The starting design is a nanobody (VHH) modelled against a DUF1428 domain-containing protein from Pseudomonadota. All structures and effects on binding described here are computed predictions, not laboratory measurements.

Target sequence: MAYIDGFLIPVRNEDRETYKAHELKWWPFFRDLGAQTLVAGWGDDVPAGKQTDFHRAVDLKDGETVVLAWMTWPDKETRDKAYKSMEERSKDDPDMAPEAMPFDGRRMVWGGFAPLIQEG

Starting nanobody: ELQLVESGGGLVQAGGSLTVSCAASGFTFSWFNMGWSRQAPGKERELVAAISYDGDTYYADTVKGRFTISRDNAKNTLYLQMNSLKPEDTAMYYCAAVSGWIWSWDLSMYFYWGQGTQVTVSG

Modelled complex:
Amino acid sequence: MAYIDGFLIPVRNEDRETYKAHELKWWPFFRDLGAQTLVAGWGDDVPAGKQTDFHRAVDLKDGETVVLAWMTWPDKETRDKAYKSMEERSKDDPDMAPEAMPFDGRRMVWGGFAPLIQEG
Amino acid sequence: ELQLVESGGGLVQAGGSLTVSCAASGFTFSWFNMGWSRQAPGKERELVAAISYDGDTYYADTVKGRFTISRDNAKNTLYLQMNSLKPEDTAMYYCAAVSGWIWSWDLSMYFYWGQGTQVTVSG
């Protein structure tokens, strides 16, 4: 069963295509280090809750949409090695020079999840 | 080899000011998020201030309004200006770095650390 990185990301509506391009630029780096899948969904039918919801989870601002995304790995060890490898490479590799992030990284929610159920 | 070397620590009276600095080498400094953490005896290390590769800043609530983080990319140097120092600020202060790659923007995820410089605030 796959290990999962999960993300909730607040993205300005005018930055939807820039966000997509950003994700597709970086996906090959993760894939080449063992990531299996990347899925990103643009918030479409996301109901408001009374106590909490996806909007509050990322402190969503007017004019923004929540993205639900995940990336799968064969196991946690492969995932951890991949992040370490990317960090080491990023010291001076021009292909990994930072660029303006098309979202506020401080409001991104991210974490690693051990597989519990996998059906399909 | 990546190196972070802190300096400028010392003994200072309560209410005084001190600047600590961190000289960096072995990486493209302007691509990295930088930060200062501190560890007092018997306490866990805490992030005090951080500055992203493009200049955004973060401060812990305990130091807001008193400390100022800055960077000089031409000199590969990180600074922490500490004003209105209190005995509670007594700690070893560590320079920290993490690459500025594009979606890993979490100040607590610093991978590289200096040896530290001691700041002691006497009442």

Numbering runs sequentially along each chain, not by an antibody scheme. The binder's CDR1 gathers around target K91 at the end of a helix, with binder W31 lying along the loop that follows. In CDR2, Y53 rests on target P98 and D56 forms a salt bridge with target R106. CDR3 reaches target residues including M86, E87, R106 and W110. Each round makes one mutation in the current lead, the best design so far, and is judged against it.

What happens when CDR2 receives a larger aromatic ring through Y53W? The mutation is predicted to be beneficial and is carried forward. The tyrosine touched target P98 and hydrogen-bonded to the E99 backbone, while tryptophan lies against both residues. Its broader surface may outweigh the loss of that hydrogen bond and of the salt bridge from binder D56 to target R106.

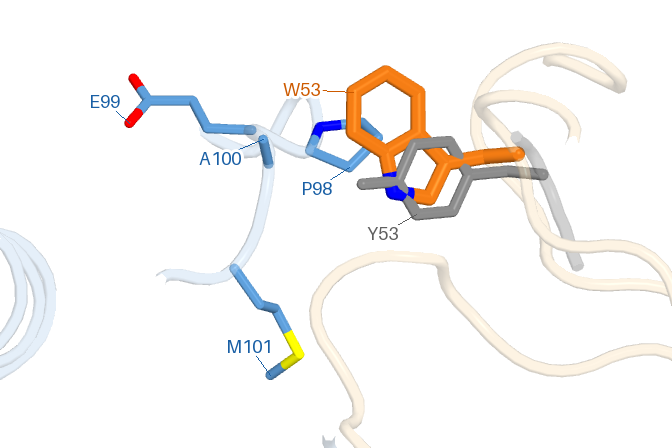
Y53W beside target P98, E99, A100 and M101, with the old side chain gray, the new one orange and target residues blue. In every panel, a dashed line is a polar contact in that particular model; the discussion ignores those that don't recur across predictions.

How does T28D in CDR1 fare? It is predicted to be strongly deleterious and is dropped. T28 hydrogen-bonds to the backbone of target K91, partly through its own backbone, whereas the aspartate variant cannot be placed reliably. A negative charge may be unwelcome near the carbonyls at the helix end.

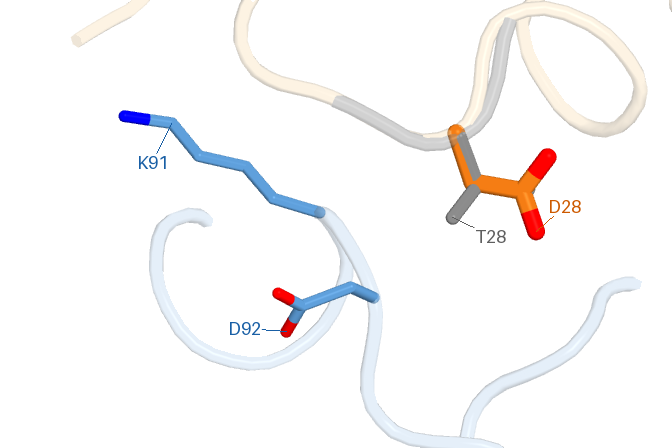
T28D overlaid on the earlier pose, near target K91 and D92.

What does the CDR3 mutation W105Y do? Its predicted effect is neutral, so W105 stays. Tryptophan leans on target R106, but tyrosine finds no steady partner. Elsewhere, binder D54 and D56 gain salt bridges to R106, binder W101 trades target F30 for H22, and binder S99 loses hydrogen bonds to target E87 and S90. These gains and losses may cancel.

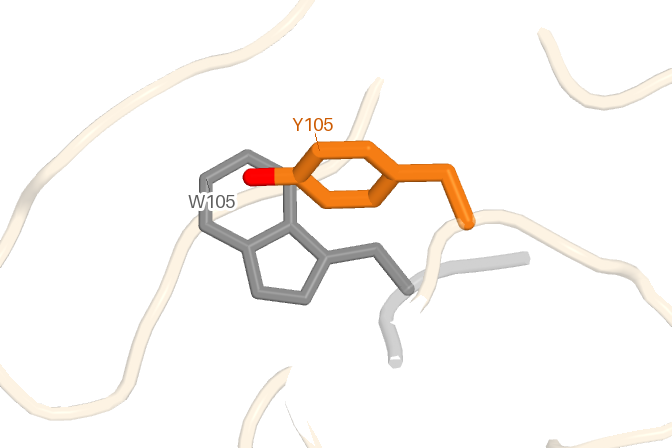
W105Y, with the old binder overlaid on the new pose and no target residue close enough to draw.

And the same exchange nearby, W103Y? This one is predicted to be beneficial and joins the current lead. Tryptophan touched target M101, G105, R106 and M108; tyrosine keeps only G105 and R106. The shifts elsewhere match those of the previous round, including both salt bridges, so they alone do not explain the gain. The smaller ring may simply fit better here.

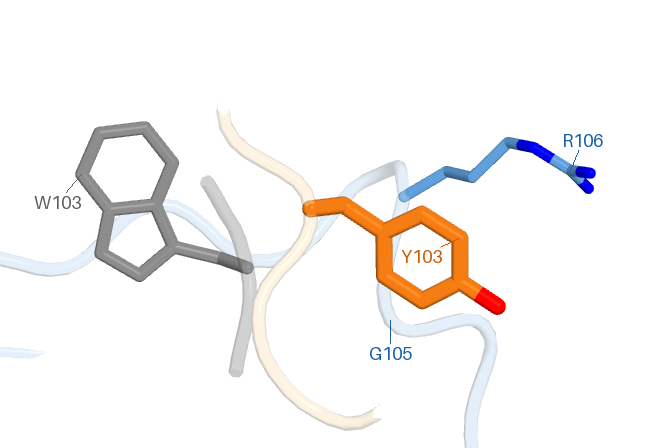
W103Y near target G105 and R106, with the old binder overlaid on the new pose.

What follows from W101P in CDR3? The prediction is strongly deleterious, with no dependable pose, and W101 is retained. In the current lead, this tryptophan nestles among target H22, W26, M86, M96, P98 and M101 and hydrogen-bonds to the backbone of M96 and A97. Proline probably cannot fill this largely hydrophobic pocket, and it has no NH to donate.

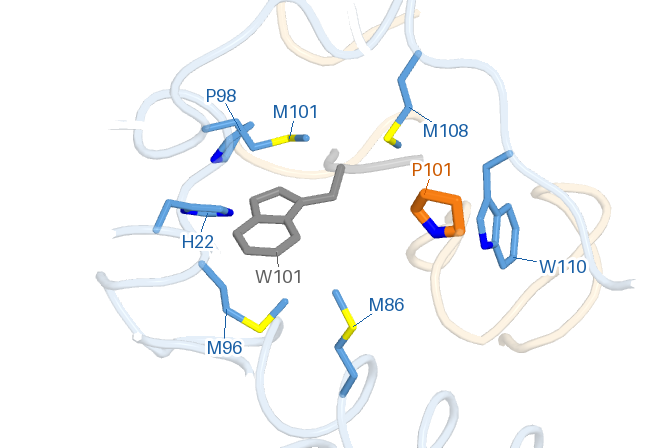
W101P overlaid on the earlier pose, among target residues including H22, M86, M96, P98 and M101.

How does the interface respond to W31K in CDR1? Lysine is predicted to be deleterious and is not kept. Tryptophan covers target K91 through P94, plus A97 and P98. Lysine holds the last two and forms a salt bridge with target E99, while binder S99 regains a hydrogen bond to target E87. These polar gains apparently do not repay the lost coverage of the loop.

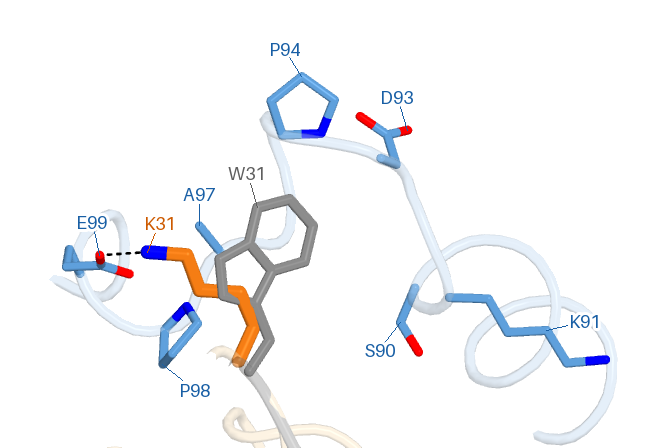
W31K beside target residues including K91, D93, P94, A97, P98 and E99.

What if CDR1 carries F27E? A strongly deleterious effect is predicted, leaving the current lead unchanged. F27 rests against target K91, and the variant has no trustworthy placement. Although glutamate could in principle pair with lysine, this site seems to favor a ring against the lysine's hydrocarbon stem.

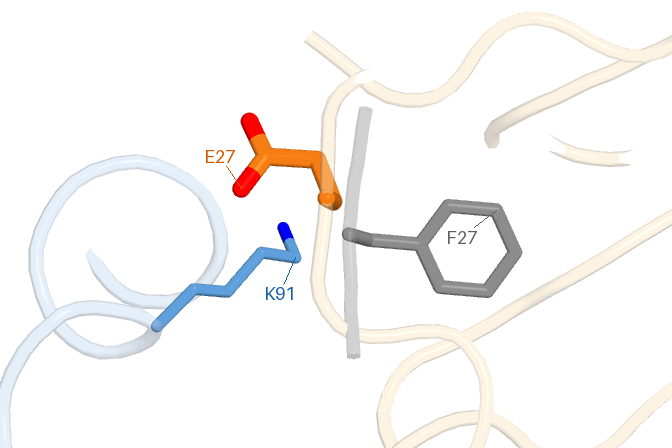
F27E next to target K91.

Where does F111P in CDR3 leave the design? Proline is predicted to be beneficial, and this variant becomes the current lead. Phenylalanine touched target K84 and E87; proline touches only E87, and binder S99 loses its backbone hydrogen bond to that residue. The contacts do not explain the gain, though proline might steady the loop's shape.

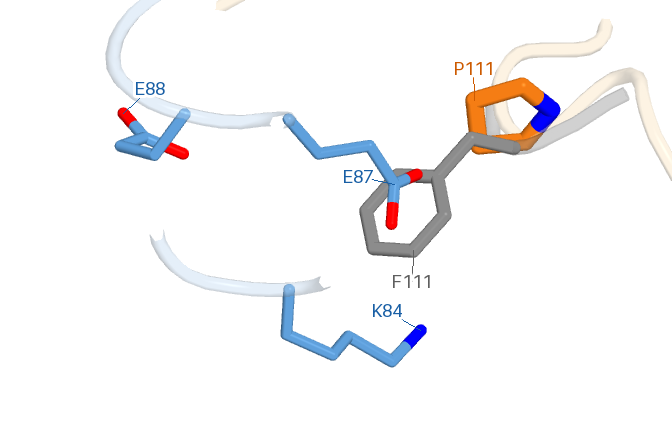
F111P near target K84, E87 and E88.

What comes of adding a positive charge to CDR3 with V98K? It is predicted to be deleterious, so valine remains. V98 has no steady contact with the target, and lysine only grazes target E87 without forming a salt bridge. Valine may matter more for supporting the binder's own loop.

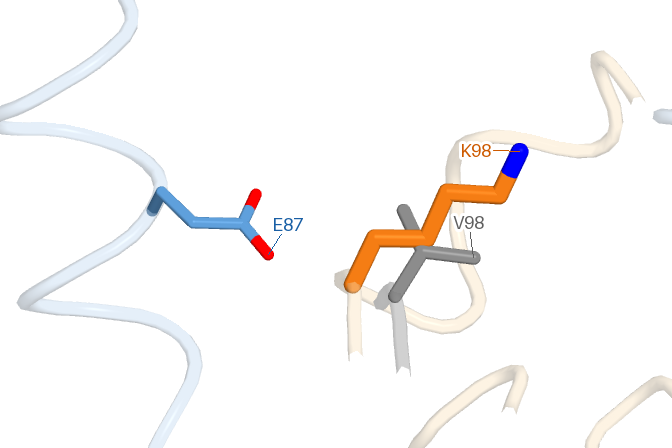
V98K near target E87.

How does an acidic side chain in CDR1, W31D, compare? The mutation is predicted to be strongly deleterious and is set aside. W31 spans target D92, D93, P94, A97 and P98, whereas the variant yields no reliable pose. Aspartate is probably too small to cover this stretch and may be repelled by its acidic residues.

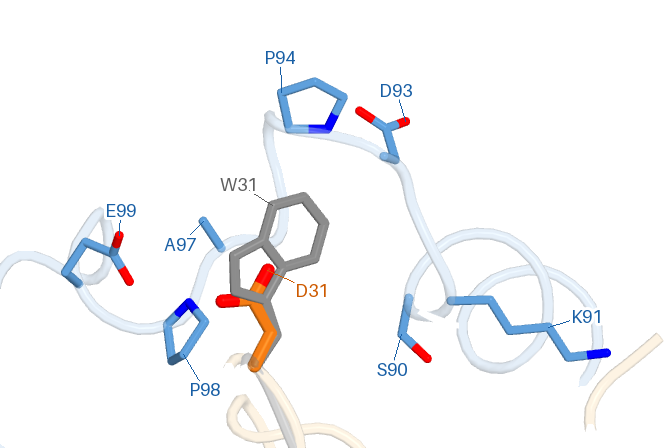
W31D overlaid on the earlier pose, near target residues including D93, P94, A97 and P98.

What is the effect of Y112W at the end of CDR3? It is predicted to be neutral, and Y112 stays. Tyrosine hydrogen-bonds to the backbone of target E87 and leans on K91. Tryptophan lies against both but lacks the bond, which suggests an even trade.

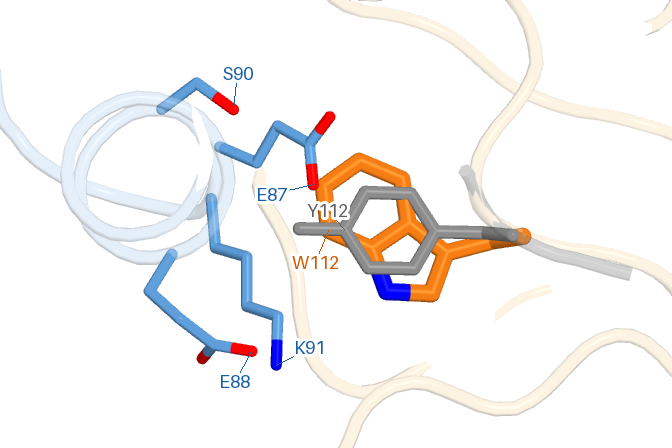
Y112W beside target E87, E88, S90 and K91.

What happens with a small polar residue in CDR1, F27S? This round is predicted to be strongly deleterious, so F27 is kept. Serine hydrogen-bonds to target E87 but gives up K91. Binder T28 also loses its backbone bond to K91, and binder F32 leaves target S90 and K91, although binder I102 gains contact with target W110. The phenyl ring appears to help seat its CDR1 neighbors.

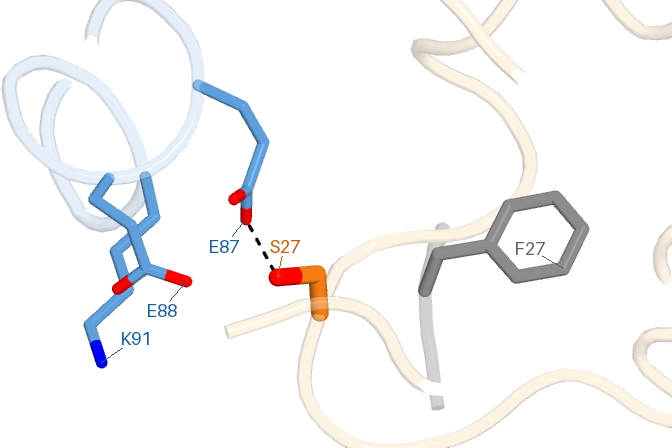
F27S near target E87, E88 and K91.

What does one added methyl group, G100A, do in CDR3? The predicted result is deleterious, and glycine stays. G100 only brushes target P98. Alanine presses against it, and binder I102 gains target W110, but binder W101 loses its own contact with P98. The methyl may crowd the tryptophan out of its preferred position.

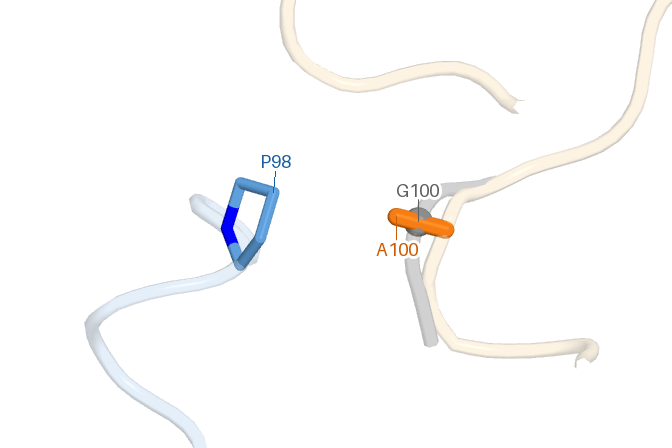
G100A next to target P98.

How does lengthening a CDR2 side chain with D56E turn out? The change is predicted to be neutral and is not adopted. Both acids form a salt bridge with target R106, and glutamate adds some packing against it. Charge seems to count for more than length here.

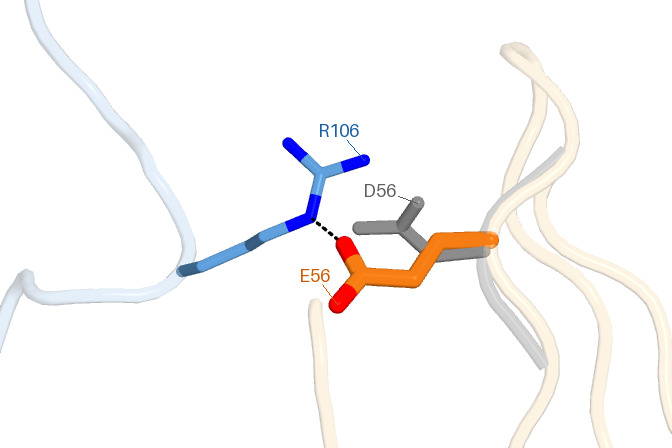
D56E beside target R106.

What does F27E do now that the current lead contains P111? It is again predicted to be strongly deleterious and is discarded. The ring that lay against target K91 is gone and no credible pose emerges, so the preference for phenylalanine holds in both backgrounds.

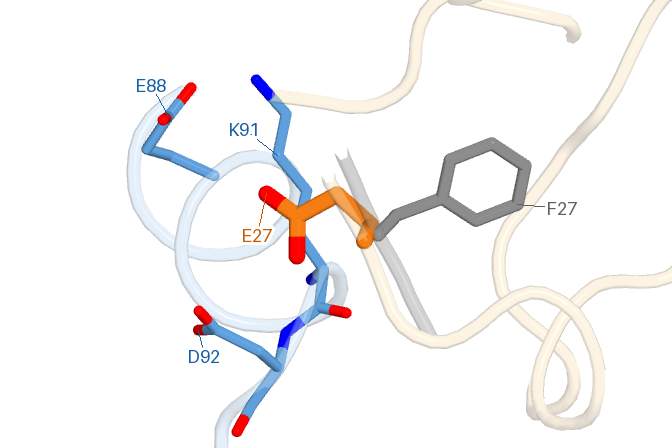
F27E overlaid on the earlier pose, near target E88, K91 and D92.

What about S52K in CDR2? Lysine here is predicted to be deleterious, and the current lead stands. Serine hydrogen-bonds to target R106, while lysine makes only glancing contact. A long, positive side chain is probably a poor neighbor for arginine.

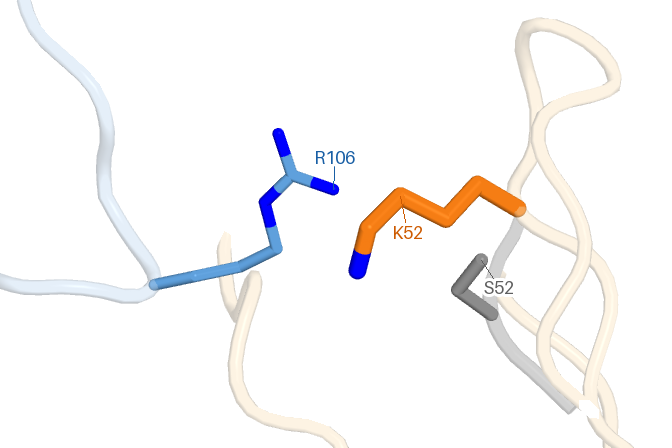
S52K near target R106.

How does a branched aliphatic residue fare in CDR2, as W53I? The mutation is predicted to be strongly deleterious, so W53 remains. Tryptophan lies across target P98 and E99, but the isoleucine variant cannot be positioned with confidence. Since tyrosine also reached P98, a flat aromatic face seems to matter more than hydrophobicity alone.

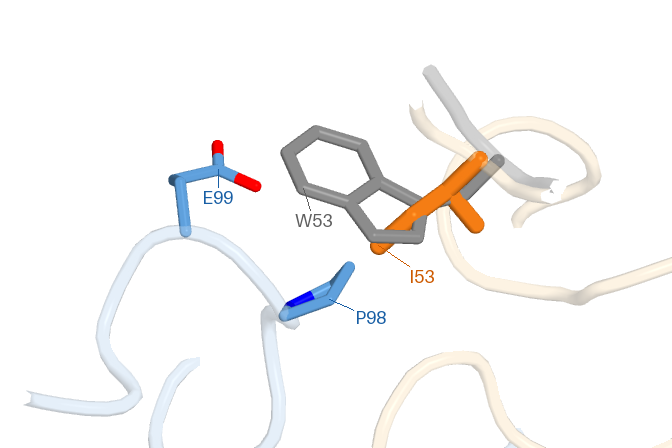
W53I overlaid on the earlier pose, beside target P98 and E99.

What does W31K do with P111 in place? Here it is predicted to be strongly deleterious and is rejected. The ring covering target D92 through P94, A97 and P98 is removed, and this time no reliable pose is found. The contacts do not show why the penalty is larger than before.

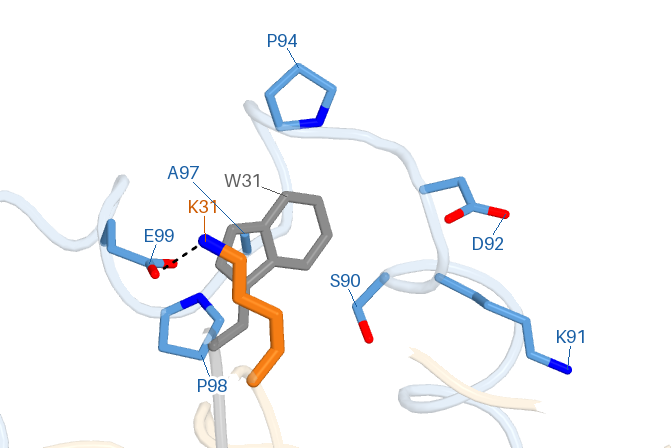
W31K near target residues including K91, D92, P94, A97, P98 and E99.

The best design of the series combines Y53W, W103Y and F111P. Together they are predicted to be strongly beneficial relative to the start, and the modelled interface carries moderate confidence.

Final nanobody: ELQLVESGGGLVQAGGSLTVSCAASGFTFSWFNMGWSRQAPGKERELVAAISWDGDTYYADTVKGRFTISRDNAKNTLYLQMNSLKPEDTAMYYCAAVSGWIYSWDLSMYPYWGQGTQVTVSG

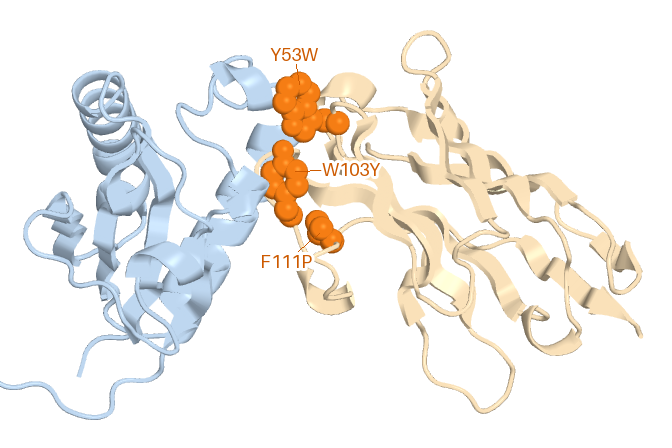
The whole final complex, with the target pale blue, the binder pale orange and the side chains that differ from the start as orange spheres.

The predictions favor a binder that lays aromatic rings along the target's surface from K91 to E99: F27 against target K91, W31 across the loop, and W53 on target P98 and E99. Binder W101 fills the neighboring methionine-rich pocket, with glycine preferred to alanine at binder position 100. Binder T28, F32 and Y112 complete the hold around target K91.

Around target R106, the favored binder residues are a small hydrogen-bonding S52, acidic side chains at 54 and 56, and tyrosine over tryptophan at 103. Proline is preferred to phenylalanine at binder position 111, while the conservative mutations D56E, W105Y and Y112W make little predicted difference.

The predictions argue against replacing the binder's rings at 27, 31, 53 or 101 with non-aromatic residues, placing aspartate at 28, or putting lysine at 52 or 98. In CDR1 especially, a new salt bridge or hydrogen bond is not expected to make up for a lost ring.